User: The target is the uncharacterized 17.5 kDa protein from the tk-vs intergenic region of phage T4: MIVKYIKGDIVALFAEGKNIAHGCNCFHTMGSGVAGQLTKAFPKILEADKLQTEWGDVTKLGSYSVYEKYFRTHKAYCFNLYTQFQPGPNFEYSALMNCMLELNEFGENKLIKPTIYMPRIGAGIGKGNWDIIEGILDTYSSKLEIVIVDWEPLL

The starting binder is a nanobody (VHH): QLQLVESGGGLVQAGGSMRLSCAASGTIIGFVVGWHRQAPGKQRELVAKIKLEYASYDDSVKGRFTISRDNTKNTVYLQMNSLKVEDTAVYYCAAYKPRDPEKYYWGQGTQVTVSS

Predicted complex (target, then binder):
């Protein structure tokens, strides 16, 4: 469930060892938006997309690939959620819902509900309606704690 | 352990139609389910695959073959229309989760023979 909204930088949160998720397309492109910022800092995020999935594979929709980053005392996860087929304003609500069902299964396998930090997935370039997206995120995440991160530049 | 059982194969005349079924022993939700085929002396090749409502096809079968699923029966179908002699092969059902490539399940195969 969504437990709070914060202002911050999702790239910095992943660098600190937090679990994160972001929306992406099915064509191995992460050149803009949150995905672009993440892959510039952590190229292995895109590498995971390319190694775990095929370019242009529509059956990626409603699933995710994952990059596991090892820190001294734990590992953190970056989930690449396939919420749209093509890049651009092509966000699909049913794809997000199915991504969340799979991500919630990840939470079921944990002793403690994992906290996952994410932007307003689908609301920017994807042109999704955030009120609908928020409802999906909250409804299909009973085994997760979700923190929505609104981008704010570091002072 | 997911078990897959194919059925519906047999002999059919060129230009004819046939429907293959792949029955799973448990839920196929969250799986990519695909049909592969292997002609004698050739490599096994992917023909079609489906996850949720999303299907993709090899170019050689586009417009002729349709993959579909019934989640209540844990079954995936391959409707094959306008069959050609070159479609003759053993057809295998396979299922996997994209994030767990070690969990790849295969059926035993069903023979499809297209006569001219």
């Amino acid at each position: 469930m969504i437990v709070k909204y914060i202002k911050g930088d999702i790239v910095a949160l992943f660098a600190e060892g937090k679990n994160i998720a972001h929306g992406c397309n099915c064509f191995h492109t992460m050149g803009s938006g949150v995905a672009g910022q993440l892959t510039k800092a952590f190229p292995k995020i895109l590498e995971a997309d390319k190694l775990q999935t095929e370019w242009g594979d529509v059956t990626k929709l409603g699933s995710y690939s994952v990059y596991e980053k090892y820190f001294r005392t734990h590992k953190a996860y970056c989930f690449n959620l396939y919420t749209q087929f093509q890049p651009g304003p092509n966000f699909e609500y049913s794809a997000l819902m199915n991504c969340m069902l799979e991500l919630n299964e990840f939470g079921e396998n944990k002793l403690i509900k994992p906290t996952i930090y994410m932007p307003r997935i689908g609301a920017g370039i994807g042109k999704g309606n955030w009120d609908i997206i928020e409802g999906i995120l909250d409804t299909y995440s009973s085994k997760l704690e979700i923190v929505i991160v609104d981008w704010e530049p570091l002072l | 352990q997911l078990q897959l059982v194919e059925s519906g194969g047999g002999l059919v005349q060129a230009g004819g139609s046939m429907r293959l079924s792949c029955a799973a022993s448990g839920t196929i939700i969250g799986f990519v389910v695909g049909w592969h085929r292997q002609a004698p002396g050739k490599q096994r090749e992917l023909v079609a695959k489906i996850k949720l409502e999303y299907a993709s096809y090899d170019d050689s079968v586009k417009g002729r073959f349709t993959i579909s699923r019934d989640n209540t029966k844990n079954t995936v179908y391959l409707q094959m229309n306008s069959l050609k002699v070159e479609d003759t092969a053993v057809y295998y059902c396979a299922a996997y989760k994209p994030r767990d490539p070690e969990k790849y399940y295969w059926g035993q195969g069903t023979q499809v023979t297209v006569s001219s």

Where do they meet?

Model: The site spans two target stretches, Gln52 to Tyr64 and Glu92 to Glu105, both rich in acidic residues. From the binder's CDR2 loop, Lys49 forms a salt bridge with target Asp57 and Lys51 with Glu102. Binder Leu52 rests on Asn98, while Tyr54 lies against Val58 and Leu61 and hydrogen-bonds to Glu92 and Ser94. From CDR3, Lys97 pairs with target Glu105, and Arg99 pairs with Glu102 and touches Tyr64.

Numbering is sequential along each chain, not an antibody scheme. All structures and binding outcomes here come from a prediction model rather than from measurement.

User: What does G30R/P98V/R99P, in CDR1 and CDR3, do?

Model: It ranks slightly better and becomes the parent, the design that further mutations build on. Pro99 gives up arginine's contacts with target Glu102 and Tyr64 and touches Gln52 instead. Arg30 lies against that glutamate, which glycine only grazed, perhaps offsetting the loss. Val98 has no consistent partner.

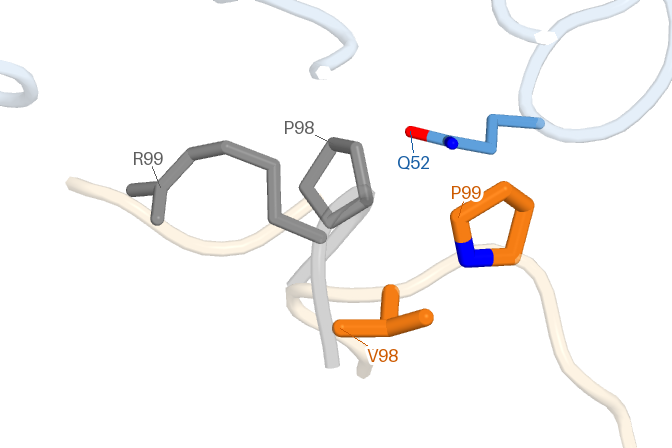
R99P and P98V near target Gln52, with the old binder overlaid on the new pose, old side chains in gray, new ones in orange and target residues in blue. In every panel, a dashed line is a polar contact in that particular model; some don't hold up in repeat predictions, and the text doesn't count them.

User: What about K49R/E53H/A55D in CDR2?

Model: This variant ranks far worse, and the parent stays. Lys49 bridges target Glu54 and Asp57 in the parent, while the other two positions hardly make contact. Arginine may fit poorly, or Asp55 may be repelled by the acidic surface, but the variant cannot be placed reliably enough to tell.

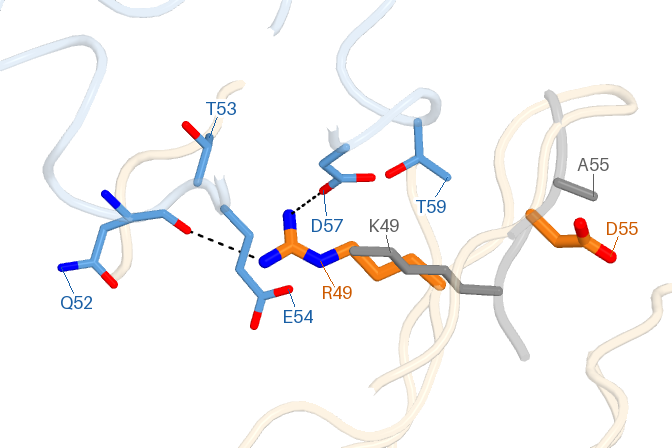
K49R and A55D, with target Glu54, Asp57 and Thr59.

User: And R30K/V32I/L52K, across CDR1 and CDR2?

Model: The predicted effect is negative, so it is dropped. Lys30 gains a salt bridge to target Glu105 and Lys52 one to Glu102, while Ile32 remains peripheral. However, binder Tyr54 loses target Val58 and Glu92, gaining a hydrogen bond to Asn98. The added charge pairs may not repay that disturbance.

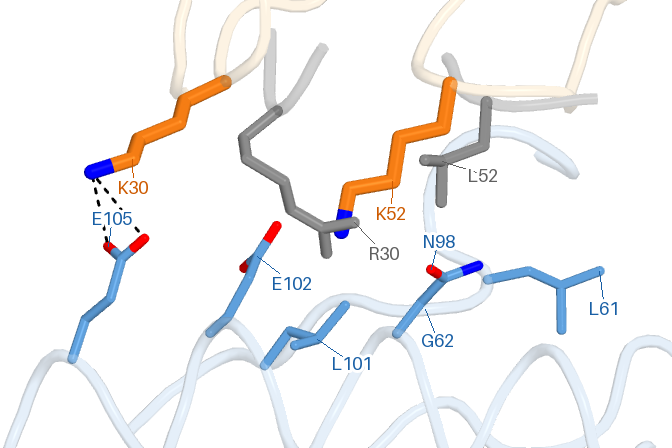
R30K and L52K, with target Asn98, Glu102 and Glu105.

User: How does R30H/K51Y/E53T fare?

Model: It comes out far behind in the prediction, with no dependable binding geometry. The parent's Arg30 and Lys51 both meet target Glu102, the lysine through a salt bridge. Putting largely neutral rings in their place plausibly leaves that acid without a partner.

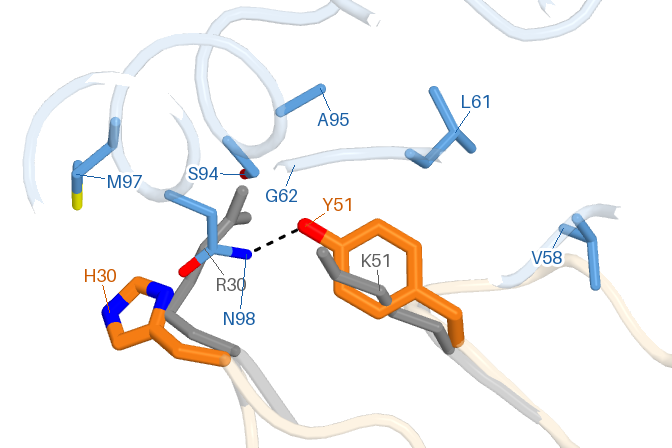
K51Y and R30H with target Leu61, Ser94 and Asn98, the old binder overlaid on the new pose.

User: What happens with I50Q/L52K/Y54S in CDR2?

Model: It is predicted to weaken binding greatly, and its placement is uncertain. Serine is too small to cover target Val58 and Leu61 as the Tyr54 ring does. That is a likely cost, though Leu52, which sits on target Asn98, and the marginally contacting Ile50 change too.

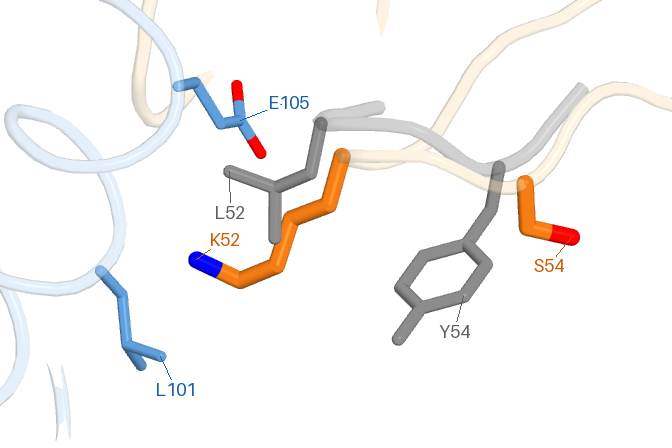
Y54S and L52K with target Leu101 and Glu105, the old binder overlaid on the new pose.

User: And R30S/Y54I/S56V?

Model: It ranks far worse, leaving no trustworthy contacts to inspect. Isoleucine is hydrophobic but lacks tyrosine's flat ring and the hydroxyl that can reach target Glu92. Ser30 also lacks arginine's reach toward target Glu102, so the blame cannot be assigned to one mutation.

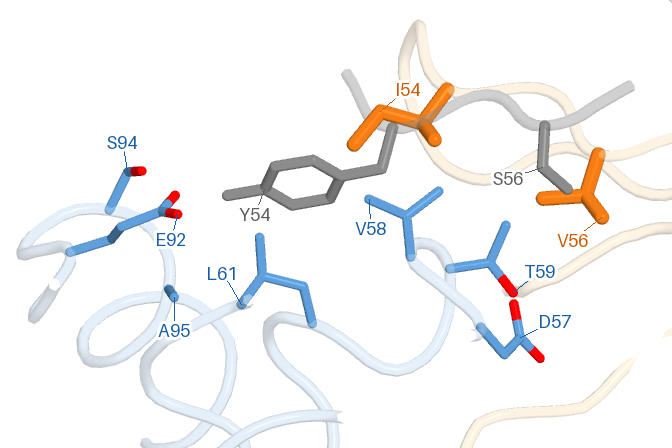
Y54I and S56V, with target Val58, Leu61 and Glu92.

User: What does R30I/K49N/I50S give?

Model: The predicted effect is strongly negative, and no clear docking emerges. Two positive charges disappear: Arg30 beside target Glu102, and Lys49 between Glu54 and Asp57. A poorer charge match to the site is a reasonable inference.

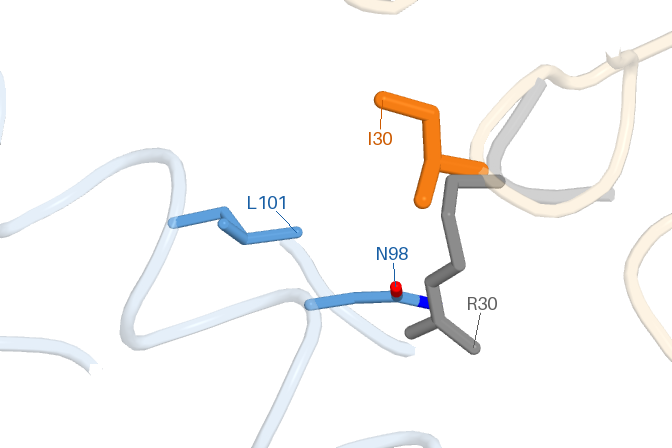
R30I with target Asn98 and Leu101, the old binder overlaid on the new pose.

User: What about K51R alone, in CDR2?

Model: It is predicted to strengthen binding and becomes the parent. Arg51 keeps the salt bridge to target Glu102, settles against Thr59 and Ser63, and hydrogen-bonds to the Leu61 backbone. Its broad guanidinium group offers more hydrogen-bond donors than lysine's amine, which probably lets it serve acid and backbone together. The gain belongs to this mutation, and comes despite binder Tyr54 losing its hydrogen bond to target Glu92.

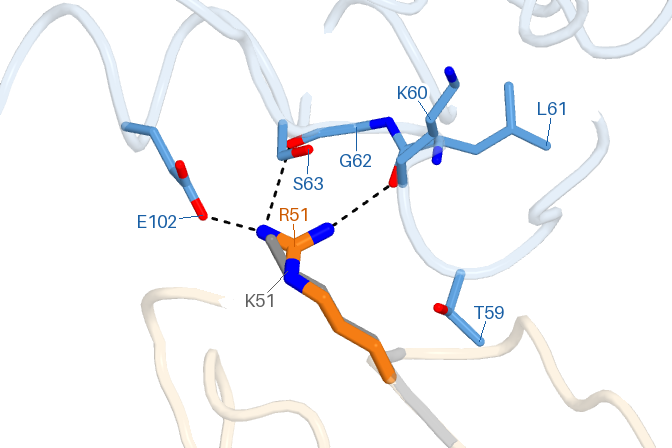
K51R, with target Thr59, Leu61, Ser63 and Glu102.

User: How does R51K/E53R/A55T compare with that parent?

Model: It ranks worse and is set aside. Lys51 retains only the contact with target Thr59. Arg53 adds a salt bridge to target Glu92, and Tyr54 regains its hydrogen bond there, but Arg30 moves from target Glu102 to Asn98 and Leu101. Thr55 stays marginal. The gains apparently fail to replace what Arg51 supplies.

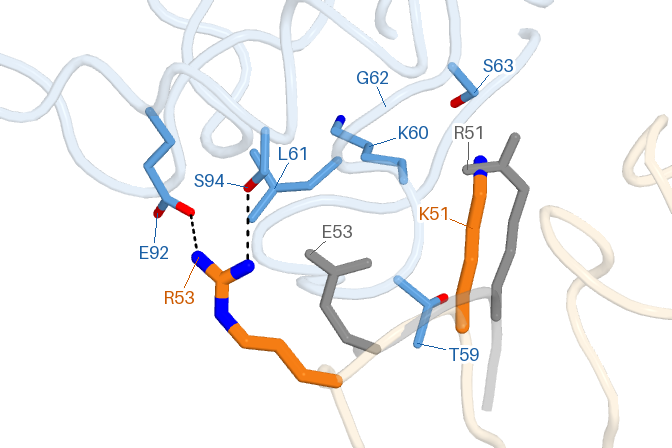
R51K and E53R, with target Thr59, Leu61, Glu92 and Ser94.

User: And L52G/A55T/K97R, in CDR2 and CDR3?

Model: This one falls far behind in the prediction and has no reliable pose. Glycine removes the side chain resting on target Asn98 and may loosen CDR2. In the parent, Ala55 only brushes target Val58 and Lys97 has no stable contact, though this variant alone cannot separate the three mutations.

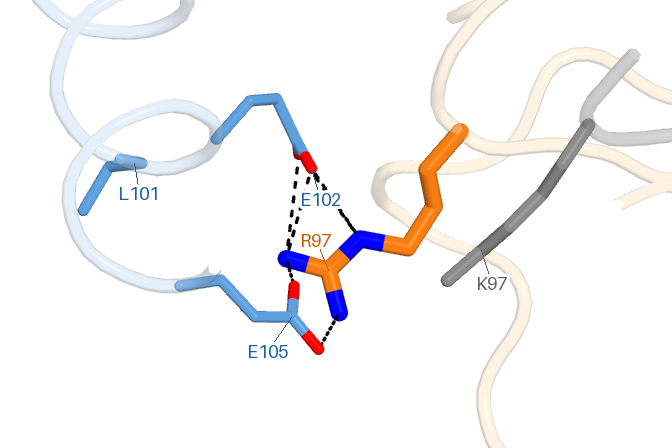
K97R, with target Leu101, Glu102 and Glu105.

User: What is the outcome for R51N/Y54H/S56F?

Model: Binding is predicted to weaken sharply, with the nanobody's position unresolved. Asparagine has neither the length nor the charge that Arg51 uses to span target Leu61 and Glu102. His54 also offers Leu61 a smaller, more polar ring, and Phe56 adds bulk at the interface edge. Any of these could contribute.

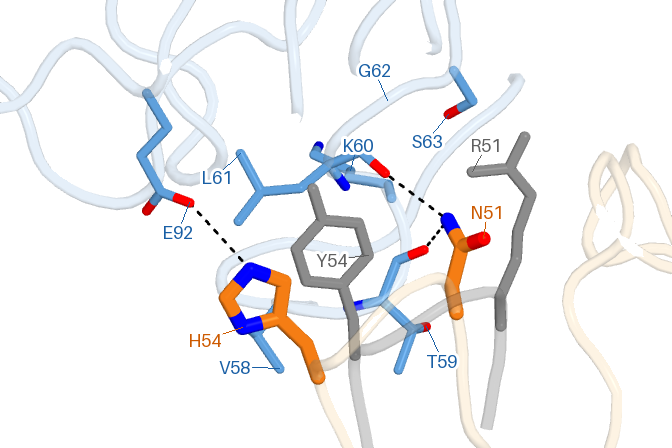
R51N and Y54H, with target Val58, Thr59, Leu61 and Ser63.

User: What about A55T/K97R/E102G, which changes the binder's own Glu102 in CDR3?

Model: It comes out ahead in the prediction and is the new parent. Arg97 forms salt bridges with target Glu102 and Glu105, where the parent's lysine has no lasting partner. Binder Val98 gains contact with target Lys60 and Ser63, and Tyr54 with Thr59. Thr55 stays peripheral and Gly102 makes no steady contact, although removing a negative charge may help near an acidic site.

Arg97 is the likeliest contributor but is not isolated. Because A55T and K97R are tolerated here, suspicion for the earlier setback with those two falls on L52G.

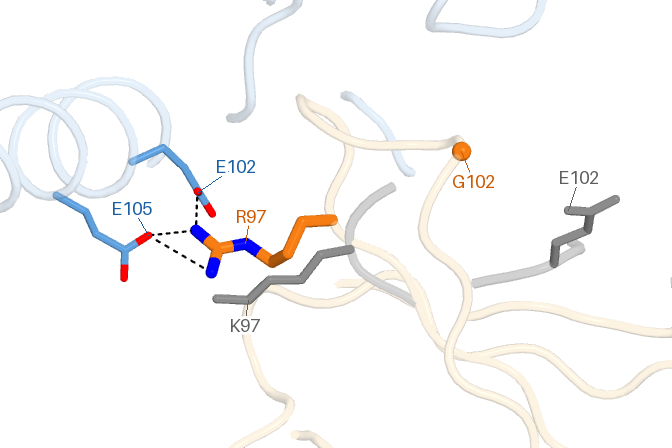
Binder mutations K97R and E102G, with target Glu102 and Glu105.

User: How does R30Y/V98T/P101T do?

Model: It ranks far worse, so the parent stands. Arg30 now bridges target Glu102 and Glu105, whereas tyrosine lies against Leu101 and Glu102 without pairing charges. Thr98 keeps target Ser63 but loses Lys60, and Thr101 trades proline's packing against target Gln52 for a hydrogen bond to its backbone. The lost salt bridges may matter most, but CDR3 could also become less rigid.

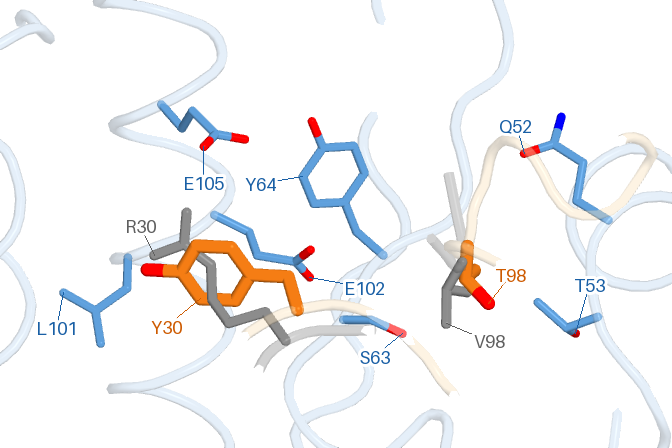
V98T and R30Y, with target Ser63, Leu101, Glu102 and Glu105.

User: And R51Q/R97H/P99Q?

Model: The predicted effect is large and negative, and the variant is not kept. Gln51 still touches target Thr59 but loses the Glu102 salt bridge and the backbone hydrogen bonds to Thr59, Leu61 and Gly62. His97 scarcely reaches target Glu102, and binder Lys49 loses its bridge to Glu54. Gln99 adds a hydrogen bond to the target's Tyr64 backbone, seemingly too little compensation.

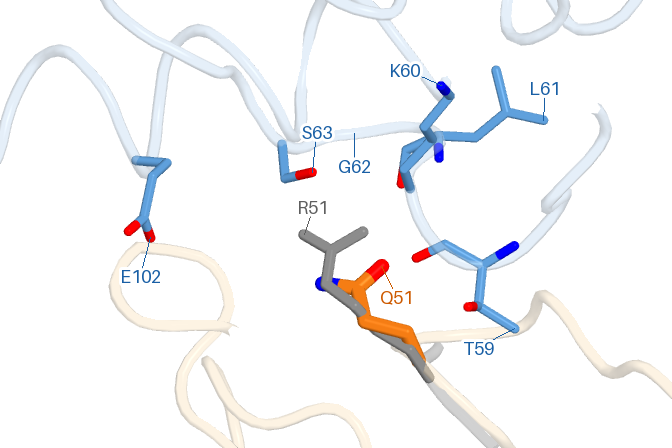
R51Q, with target Thr59, Leu61, Gly62 and Glu102.

User: Which design is best overall?

Model: The one carrying G30R/K51R/A55T/K97R/P98V/R99P/E102G: QLQLVESGGGLVQAGGSMRLSCAASGTIIRFVVGWHRQAPGKQRELVAKIRLEYTSYDDSVKGRFTISRDNTKNTVYLQMNSLKVEDTAVYYCAAYRVPDPGKYYWGQGTQVTVSS

It ranks far better than the start, with moderate confidence in its predicted interface.

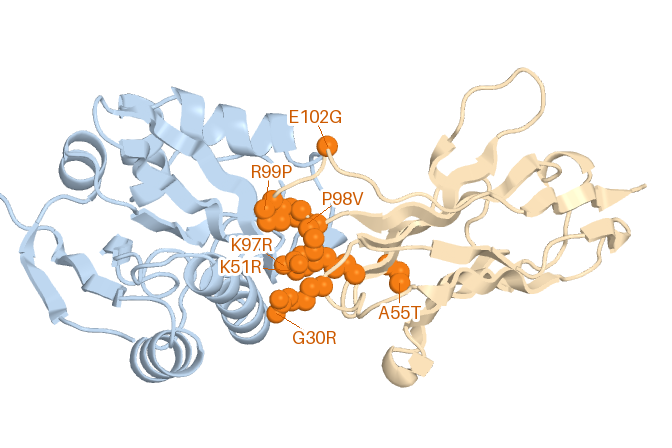
The final complex, with the target pale blue, the binder pale orange and side chains that differ from the start as orange spheres.

User: So what does this target want from a binder?

Model: The predictions favor long, positive side chains facing its acids: binder Arg30 and Arg97 at target Glu102 and Glu105, and Lys49 at Glu54 and Asp57. Binder Arg51 has the clearest support, linking target Glu102 to the backbone of Thr59, Leu61 and Gly62.

Around these charges, they favor nonpolar packing: binder Leu52 on target Asn98, the Tyr54 ring over Val58, Thr59 and Leu61, and compact CDR3 residues, with Val98 on target Lys60 and Ser63, Pro99 on Tyr64 and Pro101 on Gln52.

They disfavor neutral replacements at binder positions 30, 49, 51 and 97, glycine at 52, and loss of tyrosine at 54, though that evidence comes from combined mutations. Positive charge also seems to need the proper position: variants with Lys52 or Arg53 gain salt bridges yet rank worse while losing established contacts.